A methionine on a helix of the DUF6438 domain-containing protein from a Crocinitomicaceae bacterium is the landmark of this site, and the starting 63-residue minibinder gathers aromatic and aliphatic side chains around it. All structures and outcomes here are computed, and none has been confirmed by experiment.

Target sequence: MKLTSIIFLFSLASAFSSCTTYRMQRSIDVAYAAVGDSQLYAQAIQSAITFERTACFGRCPAFKFVWNTDNSVSLKLTRPFQDGPLSSLQLGEFRASLHPTRAKQYAEAINSAAELCHYSSLEDEYDNPRVTDLPATITVINGKQVKARYGSPDLNTLYSAIQTILDETEWVATE

Starting binder: SLEGFNMHERAILYAARRHYYSEGLSDAEVSAYLEQIKRFMIRARRADGTLDKERLKRLVAGQ

Predicted complex (target, then binder):
Amino acid sequence: MKLTSIIFLFSLASAFSSCTTYRMQRSIDVAYAAVGDSQLYAQAIQSAITFERTACFGRCPAFKFVWNTDNSVSLKLTRPFQDGPLSSLQLGEFRASLHPTRAKQYAEAINSAAELCHYSSLEDEYDNPRVTDLPATITVINGKQVKARYGSPDLNTLYSAIQTILDETEWVATE
Amino acid sequence: SLEGFNMHERAILYAARRHYYSEGLSDAEVSAYLEQIKRFMIRARRADGTLDKERLKRLVAGQ
């Protein structure tokens, strides 16, 4: 069996050498078609996107998400998610990478949502000093920070577009 | 193990991996192909560390 298997492998290795080269060439062509060249590895975003929620009185999650221009992402979780795909995460820090095609789709959804809420024209802060039990949501998009605790326009479409990234990412604890 | 590969290189490797699985290759066959591509990627880097597509394709073709 061992000697017969070795002889069989040598015969297949000759055929596989020609097939192996062609298959590898095709896989490189397919991969570059999907991903693009390194110089054209398109930045889906021009500057880092940050999405943060502060602690509240209650069971709301508290976290900071960062999406860098190289499509690396990080999540720091300081209060747990109660349900949904992130509810299995322990507190701490996580990292991942976004696939470039998905990153472009996420960026388009965020840009559309930001246009609908007129993000570029928002105040820097929407807060009420008498309302201290609610979480603040803090976003940075295209270098513009908006902190919203109370009295903002409806930003939920924008927040949901960013939350989708968190929910779909396969997070890896960094220890 | 993708230690030592940048984000673009990892994206290329993941796309090649998906392609190999779509063609019905086994885990062992996919692993063997990806290890060979990794070796070619290292040789195909420019001085600034970026992957030279045409050099990678030439290295694979000359195998």

That methionine is target Met24. The binder's second and third helices cover it and nearby Ile28, while the first helix runs along target Ser27, Ala31 and Val35. Each design mutates the template, meaning the best binder so far.

## Design 1: positions 7 and 56

Met7 to Lys changes a first-helix residue resting on target Ser97, and Leu56 to Asp changes a third-helix residue lying against target Ile28. For this variant, predicted affinity falls sharply relative to the template, which is kept. No reliable pose emerges. A carboxylate beside hydrophobic Ile28 is a plausible cause, though the two mutations are not separated.

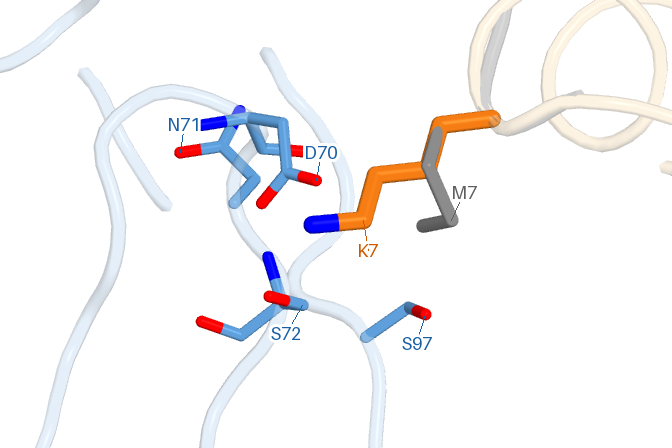
Met7 to Lys laid onto the template's pose, with the old side chain gray, the new one orange, and target Asp70, Asn71, Ser72 and Ser97 blue. Only one of the repeated predictions is pictured each time, with dashes for its possible hydrogen bonds; a bond that most other predictions lack is treated as absent in the text.

## Design 2: position 52

Asp52 to Ser alters a loop residue that has no lasting contact with the target. Modelled in the complex, the variant appears to be a much stronger binder, and it becomes the template.

Ser52 hydrogen-bonds to target Asp124, and the pose shifts. Binder Met7 gains target Gln46 and Asn142, while binder His8 leaves Tyr32, Gly36 and Ser38 and reaches Ser120. Replacing a negative charge with a small hydroxyl probably lets the loop approach the acidic Asp124.

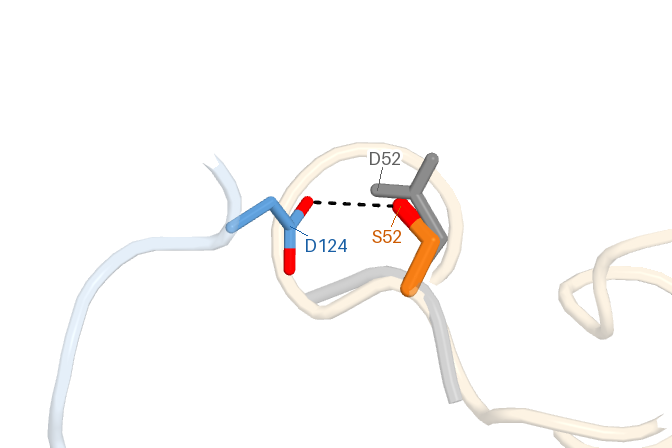
Asp52 to Ser beside target Asp124, with the old binder laid onto the new pose.

## Design 3: position 59

Leu59 to Ala shortens a third-helix residue that makes no consistent target contact. The mutation is predicted to compromise affinity severely and is dropped.

Ala59 also stays clear of the target, yet the binder moves. Its His8 loses target Ser120, Asn142 and Lys144 and returns to its earlier partners. Leu59 may support the binder's own fold, holding the interface in position indirectly.

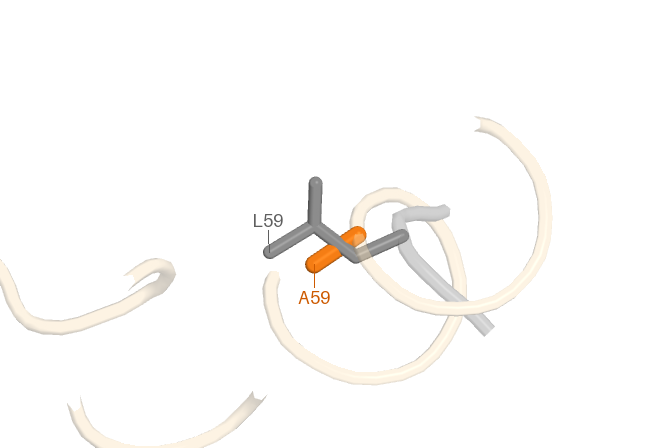
Leu59 to Ala, with the old binder laid onto the new pose and no target residue near enough to draw.

## Design 4: positions 25 and 54

Leu25 to Met changes a loop residue lying against target Arg23. Glu54 to Phe changes a third-helix residue whose backbone hydrogen-bonds to target Asp124, with the two carboxylates close together. Applied to this binder, the pair is predicted to benefit binding, and both mutations enter the template.

Met25 keeps the Arg23 contact and Phe54 keeps the backbone bond, although binder Glu23 loses its salt bridge to Arg23. Relief of charge repulsion at Asp124 is a likely reason, but Met25 could also contribute.

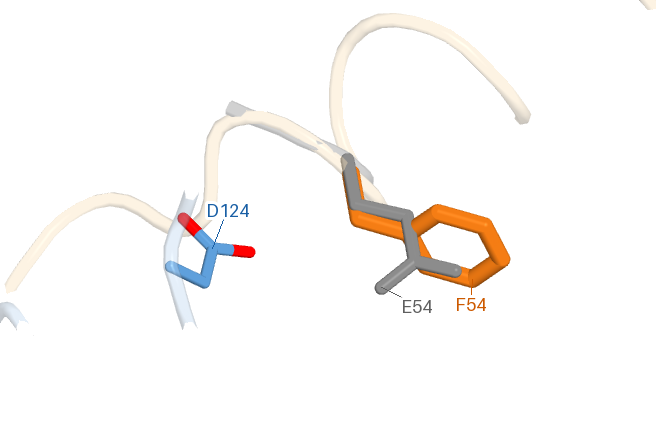
Glu54 to Phe next to target Asp124.

## Design 5: positions 11, 25 and 52

Ala11 to Asp changes a residue that grazes target Val35. Met25 to Leu, at target Arg23, and Ser52 to Asp, at target Asp124, restore starting residues. Together they make the binder bind far worse in the prediction, so the template stands.

The pose shifts, with Asp11 against Val35 and Leu25 still on Arg23. Asp52 loses the hydrogen bond to Asp124, and binder Asn6, Met7 and His8 lose contacts too. Design 2 suggests that Asp52 explains much of this, and a charge against valine may add to the cost.

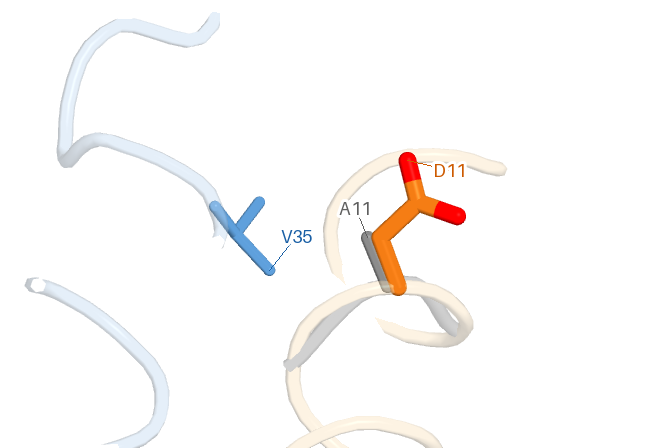
Ala11 to Asp beside target Val35, with the old binder laid onto the new pose.

## Design 6: position 16

Ala16 to Arg enlarges a first-helix residue in light contact with target Ser27 and Ala31. In predicted binding it underperforms the template by a wide margin and is discarded. The binder cannot be placed with confidence. There is probably too little room between the helices for a long, charged side chain.

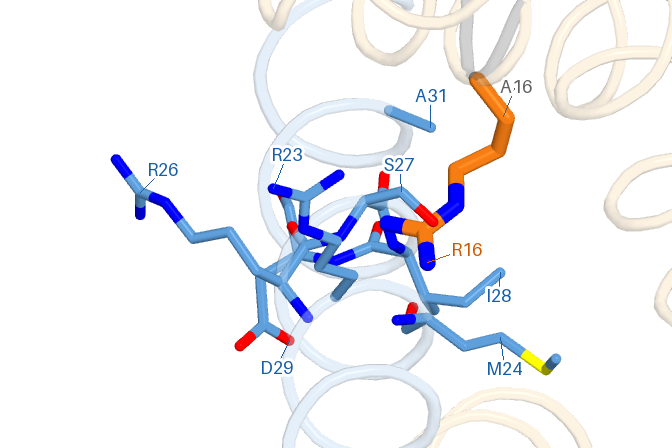
Ala16 to Arg laid onto the template's pose, among target residues including Met24, Ser27, Ile28 and Ala31.

## Design 7: positions 48, 57 and 60

The mutations are Asp48 to Glu, Lys57 to Arg and Val60 to Ala. Asp48 brushes target Gln145 from a loop, while in the third helix Lys57 pairs with target Asp29 and Val60 covers Met24 and Gln25. For this variant, computed affinity drops far below that of the template, which stays.

No dependable complex results. Two mutations preserve charge, so lost hydrophobic cover over Met24 is a tempting explanation, but it is not tested alone.

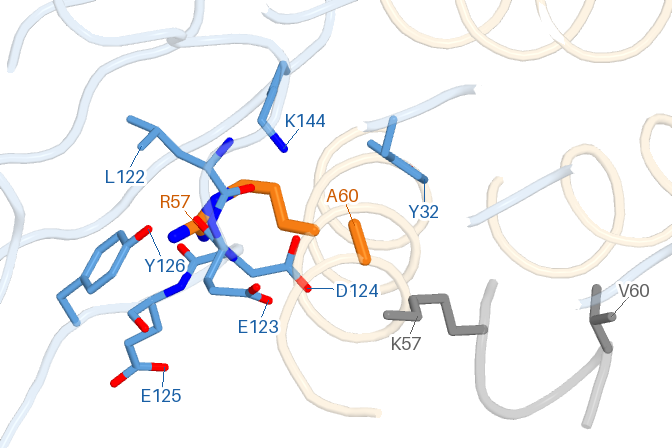
Val60 to Ala and Lys57 to Arg laid onto the template's pose, with target residues including Tyr32, Glu123, Asp124 and Lys144.

## Design 8: positions 7, 19 and 52

Met7 to His, His19 to Glu and Ser52 to Lys alter contacts with target Asn142, with Ser27 and Val30, and with Asp124, respectively. Modelled with the target, the variant looks a much weaker binder and is not kept.

Its placement is uncertain. Lysine might seem a natural partner for Asp124, but position 52 may need a small residue. Either of the other mutations could equally be responsible.

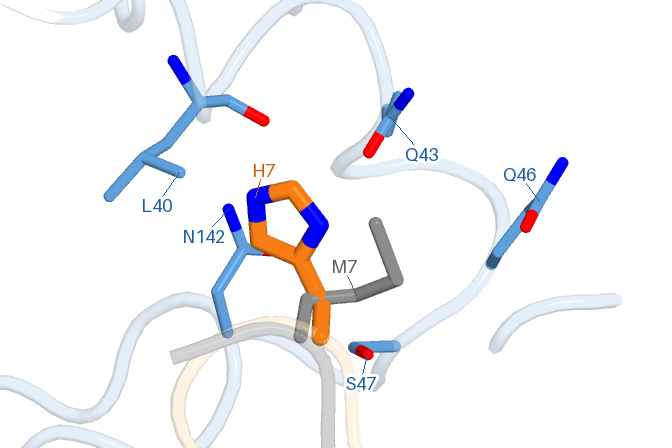
Met7 to His laid onto the template's pose, near target Leu40, Gln43, Gln46, Ser47 and Asn142.

## Design 9: positions 7, 12 and 37

Met7 to Pro comes with Ile12 to Leu and Ile37 to Val. Met7 touches target Asn142, Ile12 sits on target Ala31, Tyr32 and Val35, and Ile37 meets target Met24 and Ile28 from the second helix. The mutations boost predicted affinity, and all three join the template.

Leu12 and Val37 keep the same partners. Pro7 touches Gln46 as well as Asn142, and binder His8 now also leans on Asn142. Proline often suits the start of a helix and may steady this one, though a better hydrophobic fit at position 12 or 37 is also possible.

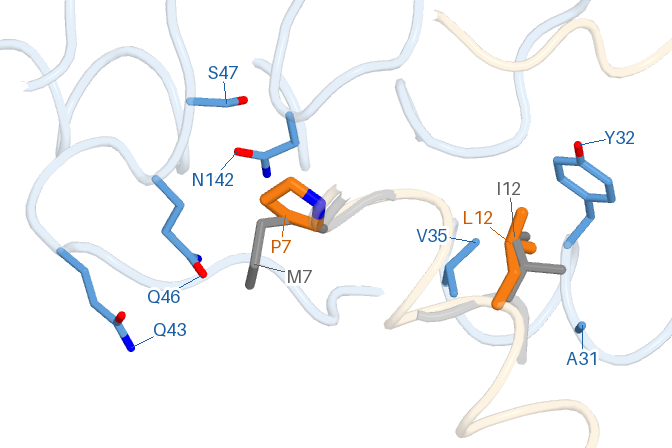
Met7 to Pro and Ile12 to Leu, with target residues including Ala31, Tyr32, Val35, Gln46 and Asn142.

## Design 10: position 36

Gln36 to Lys changes a second-helix residue flanking target Met24. Applied to this binder, it is predicted to be about neutral for binding, and the template keeps Gln36.

Lys36 still lies against Met24, while binder Gln63 loses a backbone hydrogen bond to target Thr21. The methylene groups of either side chain can probably supply the Met24 contact.

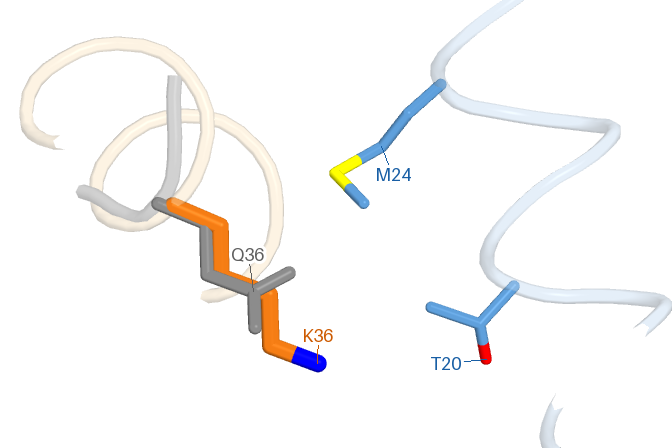
Gln36 to Lys beside target Thr20 and Met24.

## Design 11: positions 12, 46 and 53

This design combines Leu12 to Phe, Arg46 to Gln and Lys53 to Arg. Leu12 covers target Ala31, Tyr32 and Val35, and Arg46 forms a salt bridge with target Asp124 and touches Gln145. Lys53 lies along target Tyr32, pairs with Glu123, and hydrogen-bonds to the Ser121 backbone and, through its own backbone, to Asp124. The changes are expected to make the binder bind much worse, and none is retained.

No trustworthy pose is found. Crowding at position 12, the missing charge at 46 or a poor fit of arginine at 53 could each contribute.

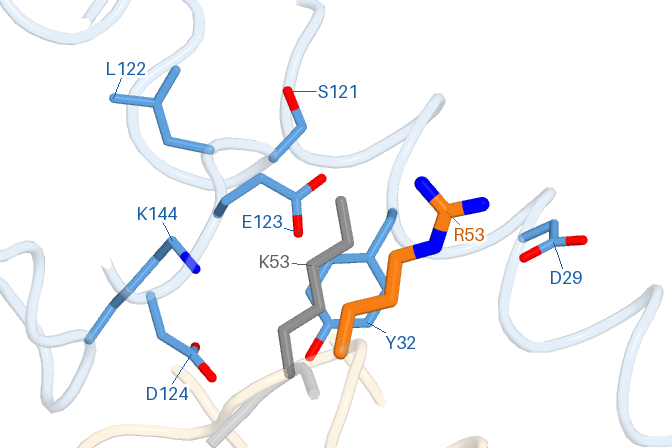
Lys53 to Arg laid onto the template's pose, with target residues including Tyr32, Ser121, Glu123 and Asp124.

## Design 12: positions 6 and 61

Asn6 to Ser shortens a loop residue touching target Gly143, and Ala61 to Leu enlarges a third-helix residue that skims target Thr21 and Gln25. The pair falls far short of the template in predicted binding and is set aside.

Ser6 has no stable contact, and Leu61 still only skims the same residues. Binder His8 loses its packing against Asn142, and binder Arg46 lets go of Asp124 and Gln145. Asn6 may help seat this end of the interface, but its effect is not isolated.

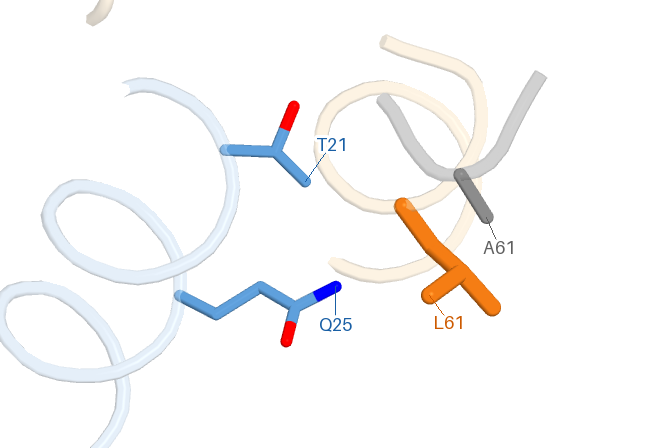
Ala61 to Leu near target Thr21 and Gln25.

## Design 13: positions 53 and 60

Lys53 to Asn replaces the partner of target Tyr32, Ser121, Glu123 and Asp124, while Val60 to Leu enlarges the residue over target Met24 and Gln25. For this variant, predicted affinity falls steeply, and the template is unchanged.

The complex is too uncertain to read contacts from. Asparagine lacks the reach and charge to pair with Glu123, which may matter, as may the extra bulk at position 60.

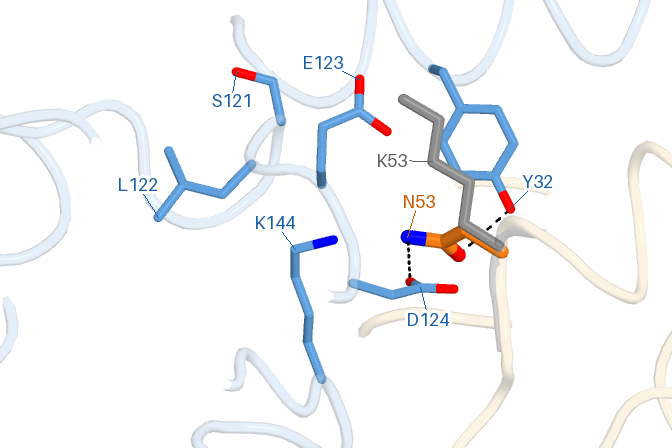
Lys53 to Asn among target residues including Tyr32, Ser121, Glu123 and Asp124.

## Design 14: positions 16, 25 and 51

Ala16 to Met, Met25 to Trp and Leu51 to Tyr all add bulk. Ala16 lightly meets target Ser27 and Ala31, Met25 rests on target Arg23, and Leu51 shares a backbone hydrogen bond with target Gly143. The modelled variant seems a far weaker binder and is not carried forward.

It has no well-defined pose. Crowding at position 16 would agree with design 6, although the new aromatic residues may also interfere.

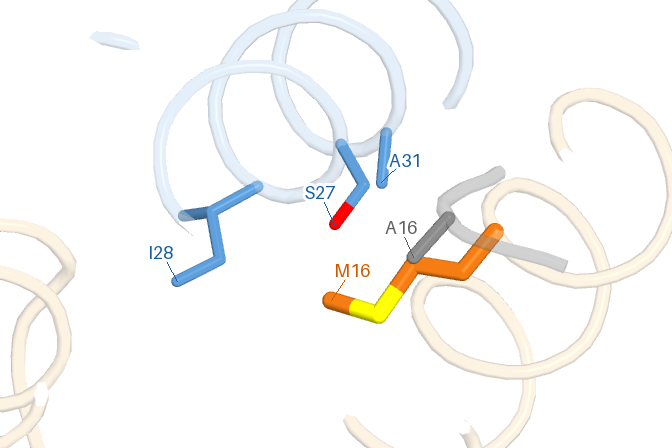
Ala16 to Met facing target Ser27, Ile28 and Ala31.

## Design 15: positions 11, 12 and 60

Ala11 to Arg and Leu12 to Phe change neighbours at target Val35, with Leu12 also covering Ala31 and Tyr32. Val60 to Met changes the contact with target Met24 and Gln25. These mutations heavily compromise computed affinity, so the template remains.

No convincing placement emerges. All three side chains grow, which could hold the helices away from the target. Phe12 also appears in design 11, but never alone.

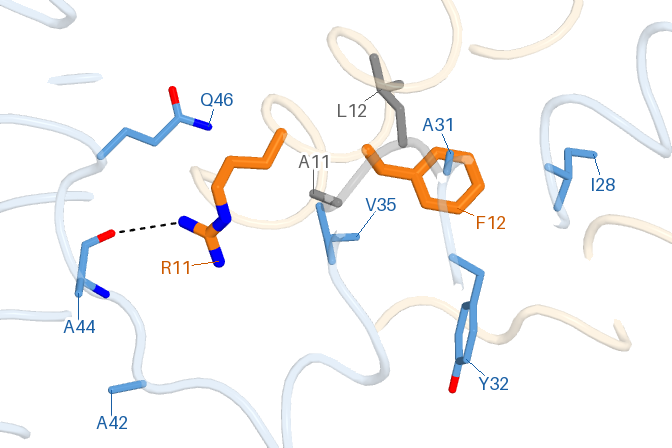
Leu12 to Phe and Ala11 to Arg, with target residues including Ile28, Ala31, Tyr32 and Val35.

## Design 16: positions 11, 40 and 50

The mutations are Ala11 to Leu, at the edge of target Val35; Phe40 to Tyr, on target Met24; and Thr50 to Trp, in the loop against target Val140, Gly143 and Gln145. Applied to this binder, they are predicted to be highly detrimental to binding and are dropped.

The pose is again unresolved. Bulk at position 11 or 50, or a hydroxyl in the nonpolar surroundings of Met24, could explain the loss.

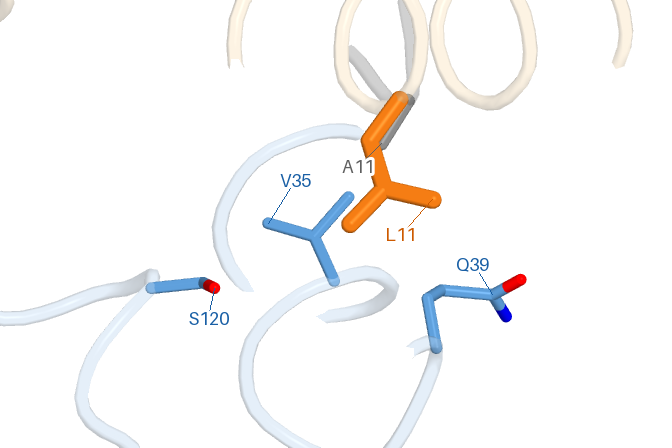
Ala11 to Leu laid onto the template's pose, near target Val35, Gln39 and Ser120.

## The best binder

Design 9 is the best overall and is predicted to bind far better than the start, with a confidently modelled interface. It carries Met7 to Pro, Ile12 to Leu, Leu25 to Met, Ile37 to Val, Asp52 to Ser and Glu54 to Phe.

Final sequence: SLEGFNPHERALLYAARRHYYSEGMSDAEVSAYLEQVKRFMIRARRADGTLSKFRLKRLVAGQ

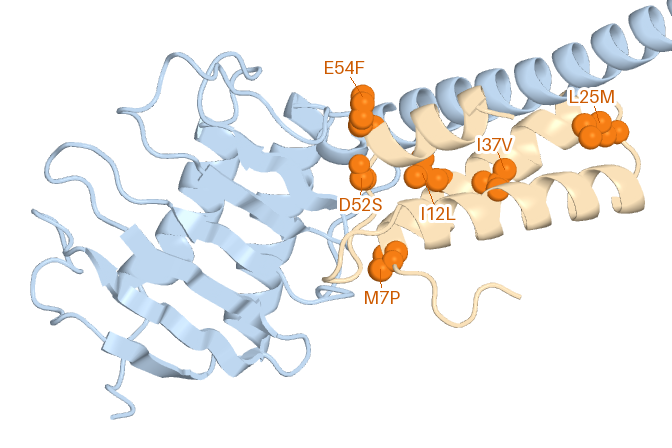
The whole final complex, with the target pale blue, the binder pale orange and side chains that differ from the start as orange spheres.

## What the target wants

Along the target helix, the predictions favor closely fitted hydrophobic side chains. Binder Tyr33, Val37, Phe40, Leu56 and Val60 cover the Met24 and Ile28 patch, Leu12 covers Ala31, Tyr32 and Val35, and Lys57 adds a salt bridge to Asp29. Binder position 36 accepts glutamine or lysine, whereas position 16, and probably 11, is best kept small.

Around target Glu123 and Asp124, they favor neutral or positive partners: a small hydrogen-bonding serine at binder position 52, an uncharged residue at 54, and the salt bridges of Arg46 and Lys53. Binder Asn6, Pro7, His8, Thr50 and Leu51 engage the neighbouring target segment from Val140 to Gln145.

The predictions argue against acidic side chains near target Asp124, added bulk where the helices meet closely, and trimming binder Leu59, even though it makes no steady target contact. The evidence is clearest for binder positions 16, 36, 52 and 59, each mutated alone. The other preferences are inferred from combined mutations and modelled contacts.